The target is small ribosomal subunit protein bS20.

Target sequence: MANHKSSLKRIRQEEKRRLHNRYYAKTMRNTVKKLRATTDKAEAVAMYPGVQKMLDKLAKTNIIHKNKAANLKSKLAAYISKLA

Starting minibinder sequence: MSRRERRRILRRIMRLLDAAQDGFDRSEDKFIEVTAIFWELGIGYLAIRVRRITYRIDRIIRRIDDIEDEVEPLINAV

The two are predicted to dock like this:
Amino acid sequence: MANHKSSLKRIRQEEKRRLHNRYYAKTMRNTVKKLRATTDKAEAVAMYPGVQKMLDKLAKTNIIHKNKAANLKSKLAAYISKLA
Amino acid sequence: MSRRERRRILRRIMRLLDAAQDGFDRSEDKFIEVTAIFWELGIGYLAIRVRRITYRIDRIIRRIDDIEDEVEPLINAV
């Protein structure tokens, strides 16, 4: 069994990582919501590359699953293509 | 019910879910702060108990995300 001090260090490191991941997941949710609320096509098209880059980064760093990133990118692109 | 009316209702549902999720997110921020203060004070057993509340809130927030992801395509489907 790992010693108590080593276990506490691991617990603190995991919590710091969890809070870090939560911060970026929250930023992602807010950014996606903002794009979904954007009805002007030109504005949404201008926003999309930044959203795509953010989703790709979050998947690369394992903050979200790559399937979630791919699904969101696809749904957001379809949303934008349907704007007038 | 018209397609336009149905879309308005579905968008209202999305706004309500977003507002509820934001409320849970703000509450979680407070519980995270309380957890950190309990650790600083050396009251670890309460820090652990409060941290468990944040895990439950995380699940609720993710469930809301899942619901919104299912509702959004319905808005423009027909």

All structures, and every verdict on whether binding rises, falls or holds, are computed rather than measured.

The first step, E68K, is predicted to leave binding about the same. Glu68, on the binder's second helix, only grazes target Lys33, and lysine finds no steady partner. Elsewhere, binder Gln21 trades target Lys33 for Arg29, and binder Arg51 gains a salt bridge to target Glu15. The starting design remains the baseline, the design to beat.

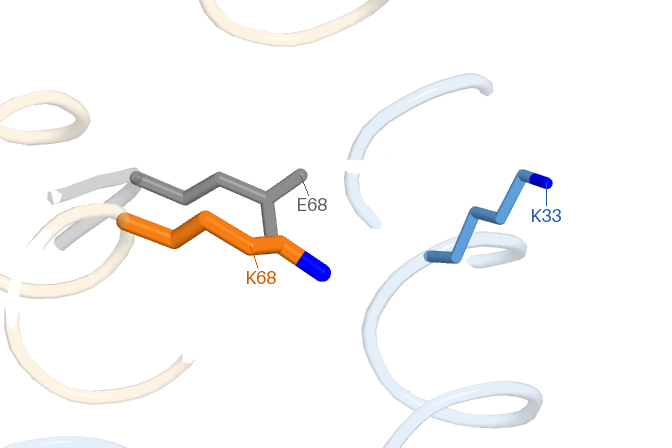
E68K near target Lys33, with the old side chain gray, the new one orange and the target's residues blue. The close-ups each come from a single predicted structure, whose polar contacts are dashed; the description keeps to bonds found in a majority of the models.

D25A/I32V, on the first helix, is predicted to weaken binding and is dropped. Binder Asp25 forms salt bridges with target Arg22 and Arg29, while binder Ile32 rests against target Leu19 and Arg22. The variant cannot be placed reliably, but alanine's lack of charge is a plausible cause.

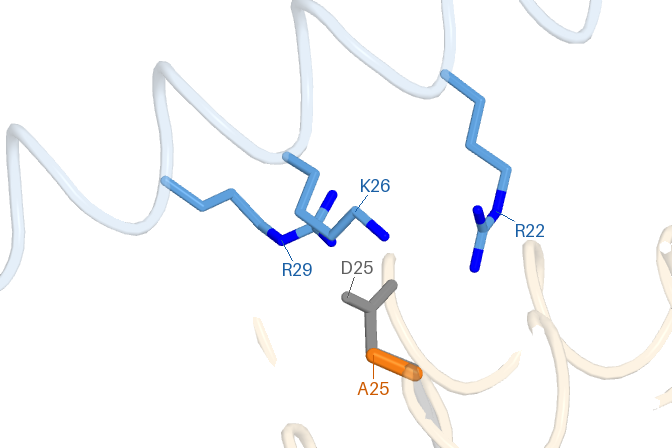
D25A, overlaid on the baseline pose, with target Arg22, Lys26 and Arg29.

E28W is predicted to be harmful. Glu28, on the binder's first helix, pairs with both target Arg18 and Arg22. No dependable model emerges, though a bulky, neutral ring presumably cannot replace an acid between two positive charges. The baseline stands.

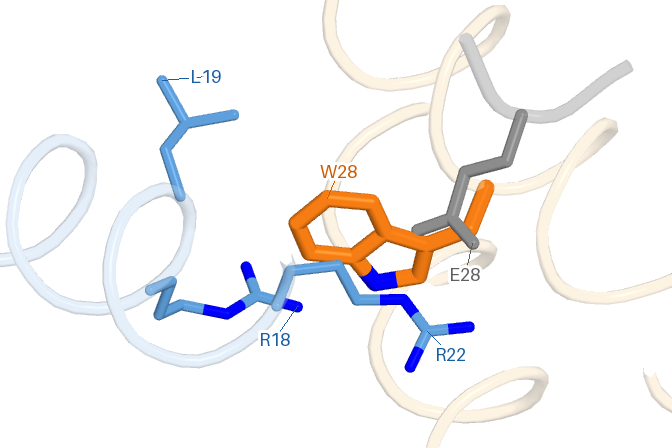
E28W beside target Arg18, Leu19 and Arg22.

R51M is predicted to strengthen binding greatly, and becomes the baseline. On the binder's second helix, Arg51 lies against target Glu15; methionine keeps that contact and also reaches target Ile11. The gain probably comes from its flexible, nonpolar chain covering this hydrophobic residue.

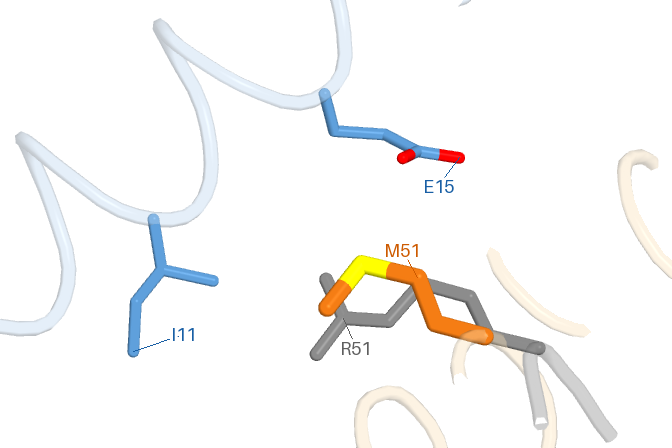
R51M with target Ile11 and Glu15.

D18L/I32L/I61V/D65E is predicted to be very harmful and is discarded. Beforehand, binder Asp18 pairs with target Lys33, binder Ile32 meets target Leu19 and Arg22, and binder Ile61 and Asp65 lean on target Arg29. Leucine cannot form a salt bridge, but with four mutations and no trustworthy structure, the blame cannot be assigned.

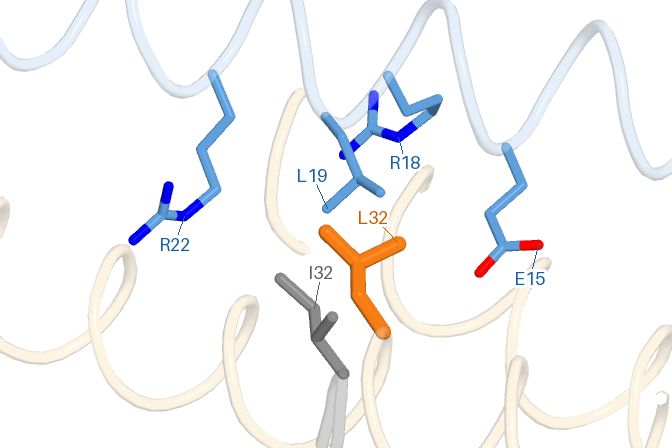
I32L among target Glu15, Arg18, Leu19 and Arg22.

The next step, G44D/M51R/E72A/P73V, is predicted to be helpful, and all four second-helix mutations enter the baseline. Where the binder's glycine had no steady contact, Asp44 touches target Leu8 and forms a salt bridge with Arg12. The restored Arg51 keeps methionine's contacts and pairs with target Glu15, despite the like charge of target Arg18 nearby. Binder Ala72 retains target Arg36 but gives up Tyr79, and Val73 replaces proline against target Lys75.

Binder Trp39, Asp65 and Asn76 also gain contacts with target Glu15, Lys68 and Tyr79, respectively, while binder Asp29 loses its bridge to target Lys26. The benefit belongs to the combination and does not show that arginine beats methionine.

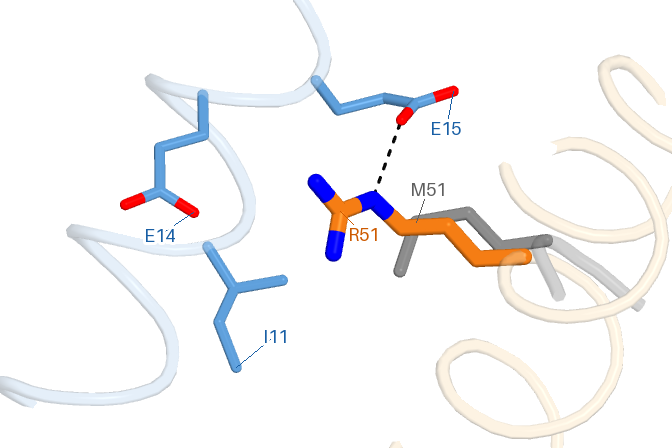
M51R with target Ile11, Glu14 and Glu15.

I32V alone is predicted to be harmless, with no gain to carry forward. The shorter side chain still reaches target Leu19 but lets go of Arg22. This suggests that D25A drove the earlier loss with D25A/I32V, although the baseline has since changed.

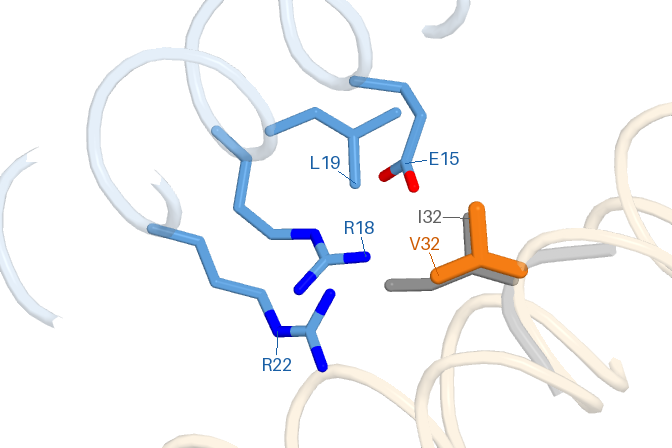
I32V among target Glu15, Arg18, Leu19 and Arg22.

With W39Y/T54R, binding is predicted to weaken sharply, so the baseline holds. Trp39, on the binder's first helix, covers target Arg12 and Glu15; tyrosine keeps only Arg12. On the second helix, Arg54 bridges to target Glu15 where threonine hydrogen-bonded to target Arg18. Binder Glu28 and Asp58 also lose their bridges to Arg18, perhaps because the added positive charge displaces it.

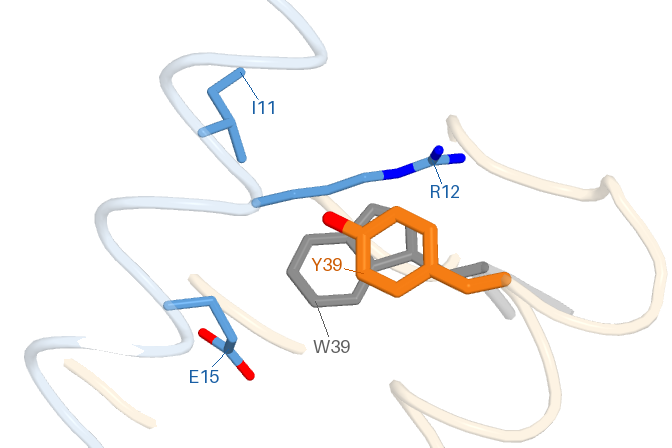
W39Y beside target Ile11, Arg12 and Glu15.

V73M is predicted to weaken binding, and valine stays. Either side chain sits against target Lys75, but binder Asp65 and Asp66 both lose their salt bridges to target Lys68. The longer methionine may shift this end of the helix, costing contacts some distance away.

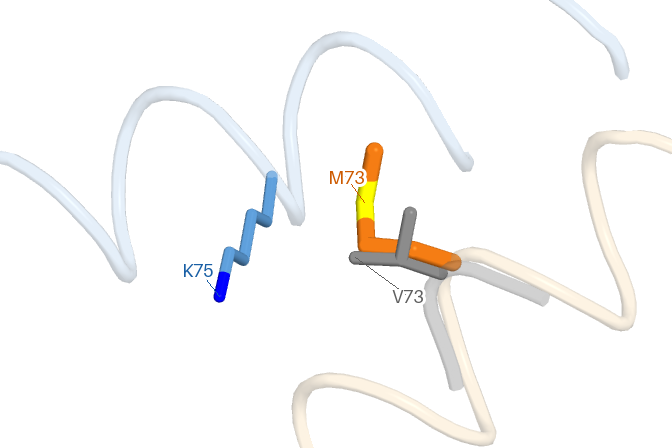
V73M next to target Lys75.

Q21D/D44Y/D69Q/A72D is predicted to be severely harmful and is set aside. In the baseline, binder Gln21 hydrogen-bonds to target Lys33 and binder Ala72 touches target Arg36. Binder Asp44 pairs with target Arg12, and binder Asp69 with target Arg36 and Lys68. The variant's placement is uncertain, but its new acids apparently do not compensate for removing two well-paired ones.

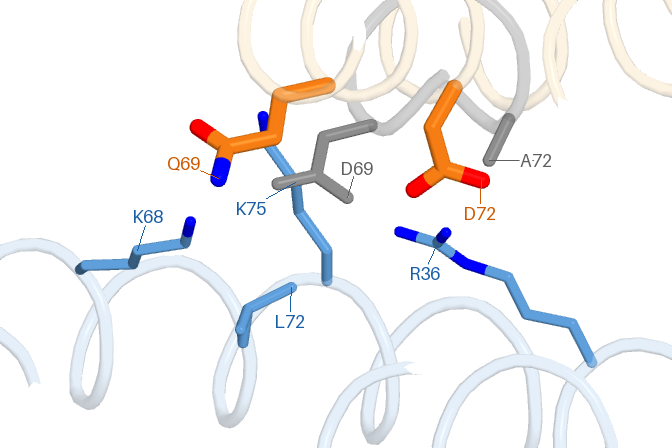
D69Q/A72D with target Arg36, Lys68, Leu72 and Lys75.

For W39D/I61E, the prediction is much weaker binding, and neither mutation is kept. Binder Ile61 only brushes target Arg29, whereas binder Trp39 lies across target Arg12 and Glu15. No reliable structure results; aspartate would plausibly sacrifice the ring's packing and repel Glu15.

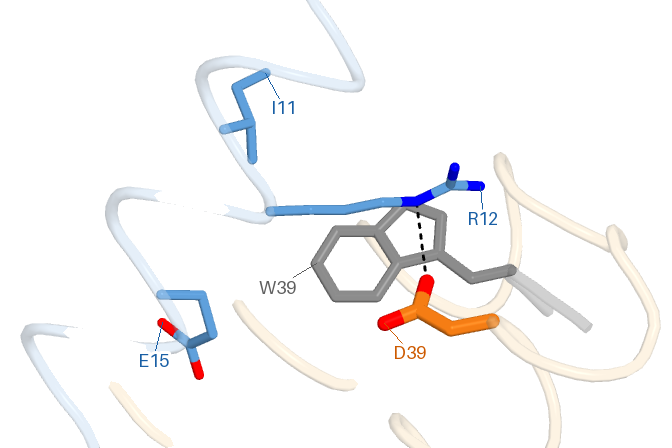
W39D beside target Ile11, Arg12 and Glu15.

D25W/T54K is predicted to weaken binding greatly, leaving the baseline unchanged. Binder Asp25 now bridges target Arg22, Lys26 and Arg29, and binder Thr54 hydrogen-bonds to target Arg18. The new contacts are unresolved, but removing an acid and adding a base probably both suit this positive surface poorly.

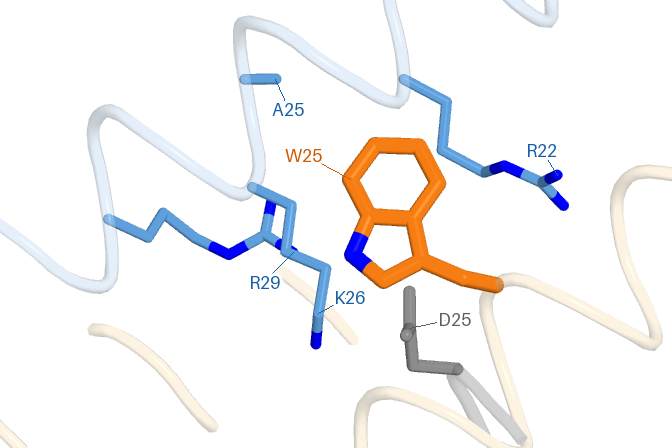
D25W among target Arg22, Ala25, Lys26 and Arg29.

D25N/D69P is predicted to do considerable harm and is rejected. Binder Asn25 hydrogen-bonds to target Arg22 but makes none of aspartate's salt bridges. Binder Pro69 merely touches target Arg36, where aspartate paired with it and with Lys68. Proline may also distort the helix, since binder Asp66, Ala72 and Val73 lose contacts. New salt bridges elsewhere do not make up the difference.

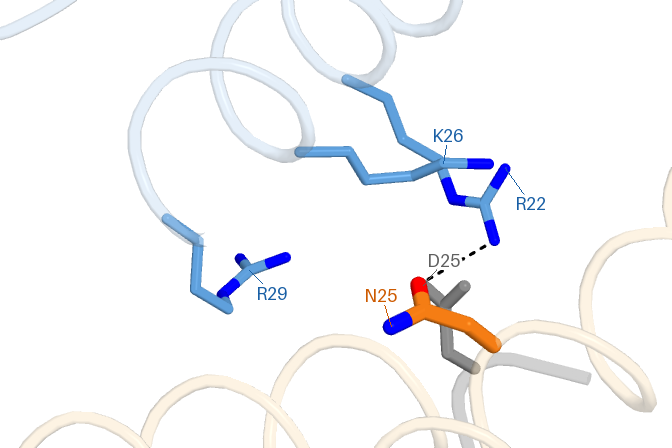
D25N with target Arg22, Lys26 and Arg29.

I9A/A20V/W39R/I48E is predicted to weaken binding substantially and goes no further. Binder positions 9 and 20 have no steady target contact before or after, and position 48 loses its faint touch on target Leu8 and Ile11. Binder Arg39 pairs with target Glu15, but the ring's packing disappears, as does binder Asp44's hold on target Leu8 and Arg12.

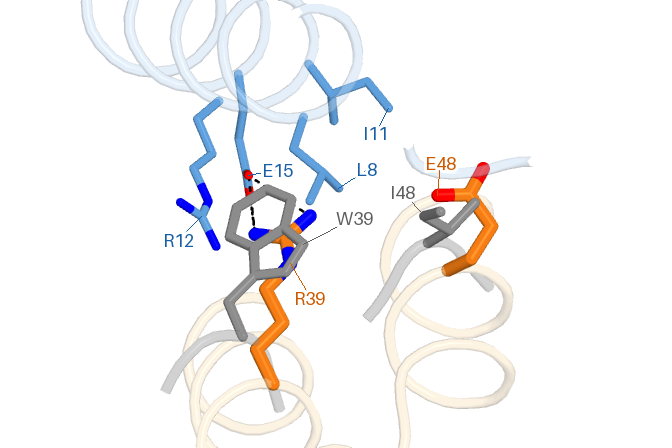
W39R/I48E with target Leu8, Ile11, Arg12 and Glu15.

E28D/K30I/W39K/I64L is predicted to be very harmful, so the baseline stays. The binder's shorter Asp28 keeps target Arg22 but no longer reaches Arg18, while binder positions 30 and 64 remain off the interface. Lys39 holds none of tryptophan's contacts, and binder Asp44 again detaches, hinting that the ring steadies this end of the interface.

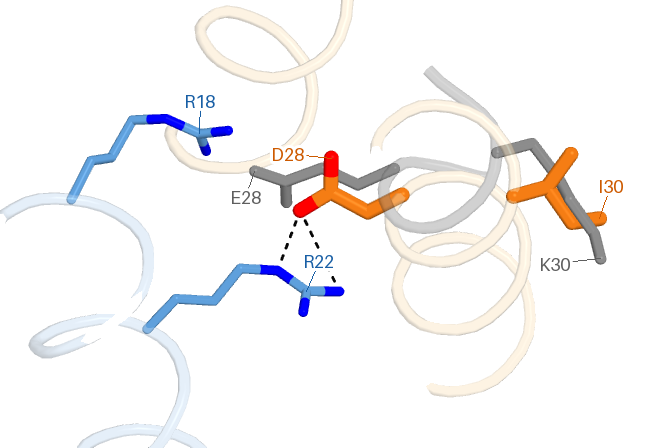
E28D/K30I with target Arg18 and Arg22.

Q21D/E28D/T54R/A77S brings a large predicted loss of binding and is not adopted. Binder Gln21 starts out bonded to target Lys33, and binder Ala77 skims target Lys82. Without a credible structure the cause is open, though binder Glu28 and Thr54 both hold target Arg18, and their replacements each lost it in earlier steps.

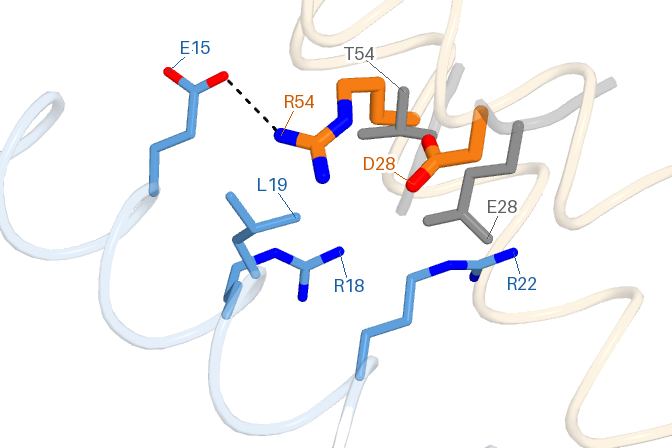
E28D/T54R among target Glu15, Arg18, Leu19 and Arg22.

D22Q/E68K is predicted to strengthen binding, and both mutations join the baseline. Binder Gln22 grazes target Lys33, where aspartate no longer had a steady contact. Binder Lys68 keeps glutamate's light touch on target Arg36 but not on Lys33, and binder Asp18 stops packing against that lysine. These contacts do not explain the gain. E68K alone was neutral, but on a different baseline, so D22Q cannot safely take the credit.

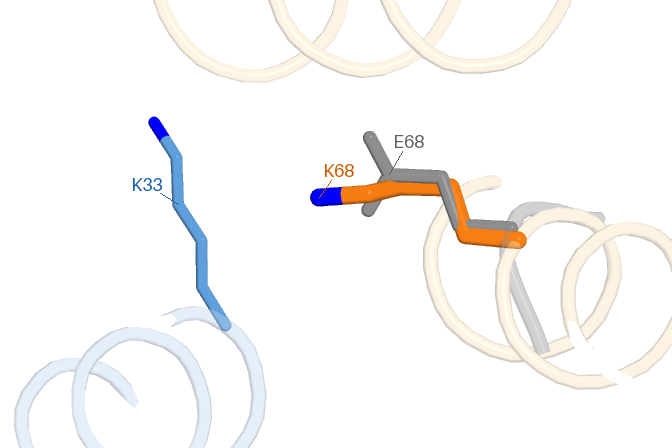
E68K near target Lys33.

Q21D/W39K/R49E/R51V is predicted to weaken binding markedly and is dropped. Binder positions 21 and 49 make little or no target contact either way. Binder Lys39 pairs with target Glu15 but forfeits tryptophan's packing across Ile11, Arg12 and Glu15. Binder Val51 still touches Glu15, without arginine's salt bridge or its reach to Ile11. Uncovering target Ile11 may be part of the cost.

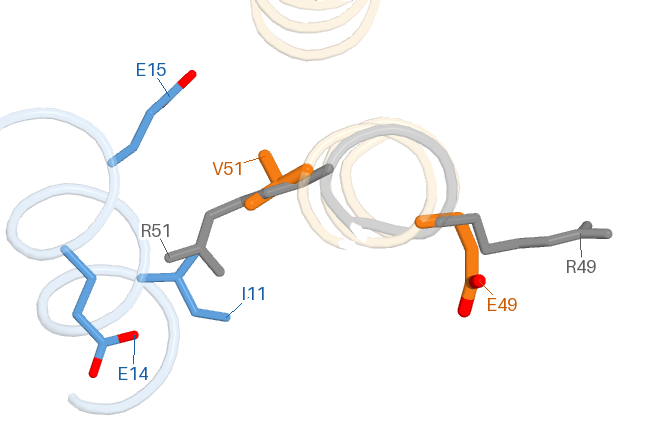
R49E/R51V with target Ile11, Glu14 and Glu15.

D58W is predicted to be harmful and is not retained. At this second-helix position, both side chains only skim target Arg18 and Arg22, although binder Asp25 stops packing against target Lys26. Losing a negative charge near two arginines is a possible explanation.

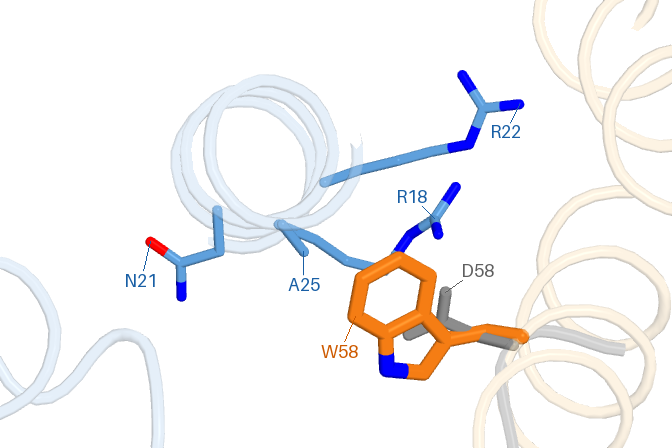
D58W among target Arg18, Asn21, Arg22 and Ala25.

The best design overall carries D22Q/G44D/E68K/E72A/P73V relative to the start. It is predicted to bind far more strongly, with a confidently modelled interface.

Final sequence: MSRRERRRILRRIMRLLDAAQQGFDRSEDKFIEVTAIFWELGIDYLAIRVRRITYRIDRIIRRIDDIKDEVAVLINAV

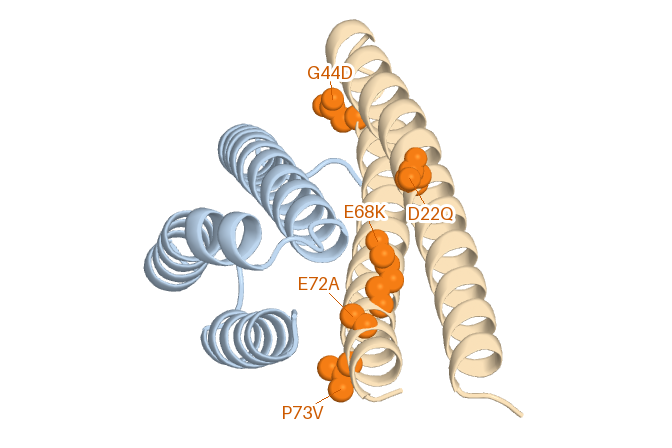
The final complex, with the target pale blue, the binder pale orange and side chains that differ from the start as orange spheres.

The predictions favor a binder that lines this largely basic target with acids. On the first helix, Asp25, Glu28 and Asp29 engage the target's cluster of Arg18, Arg22, Lys26 and Arg29, with glutamate's length apparently useful at 28 and a small hydrogen-bonding Thr54 assisting from the second helix. Binder Asp65, Asp66, Asp69 and Glu70 meet target Arg36, Lys68 and Lys75, while binder Asp18 and Asp44 pair with target Lys33 and Arg12, respectively.

Around target Ile11 and Glu15, the predictions favor broad packing: tryptophan at binder position 39 and a long side chain, methionine or arginine, at 51. Isoleucine or valine serves at 32, against target Leu19, and valine is preferred to methionine at 73, against target Lys75.

They disfavor tryptophan in place of the binder's acids at 28 and 58. On the less direct evidence of combined mutations, they also argue against neutralizing Asp25 or Asp69, replacing Trp39, and putting a positive charge at 54 beside target Arg18.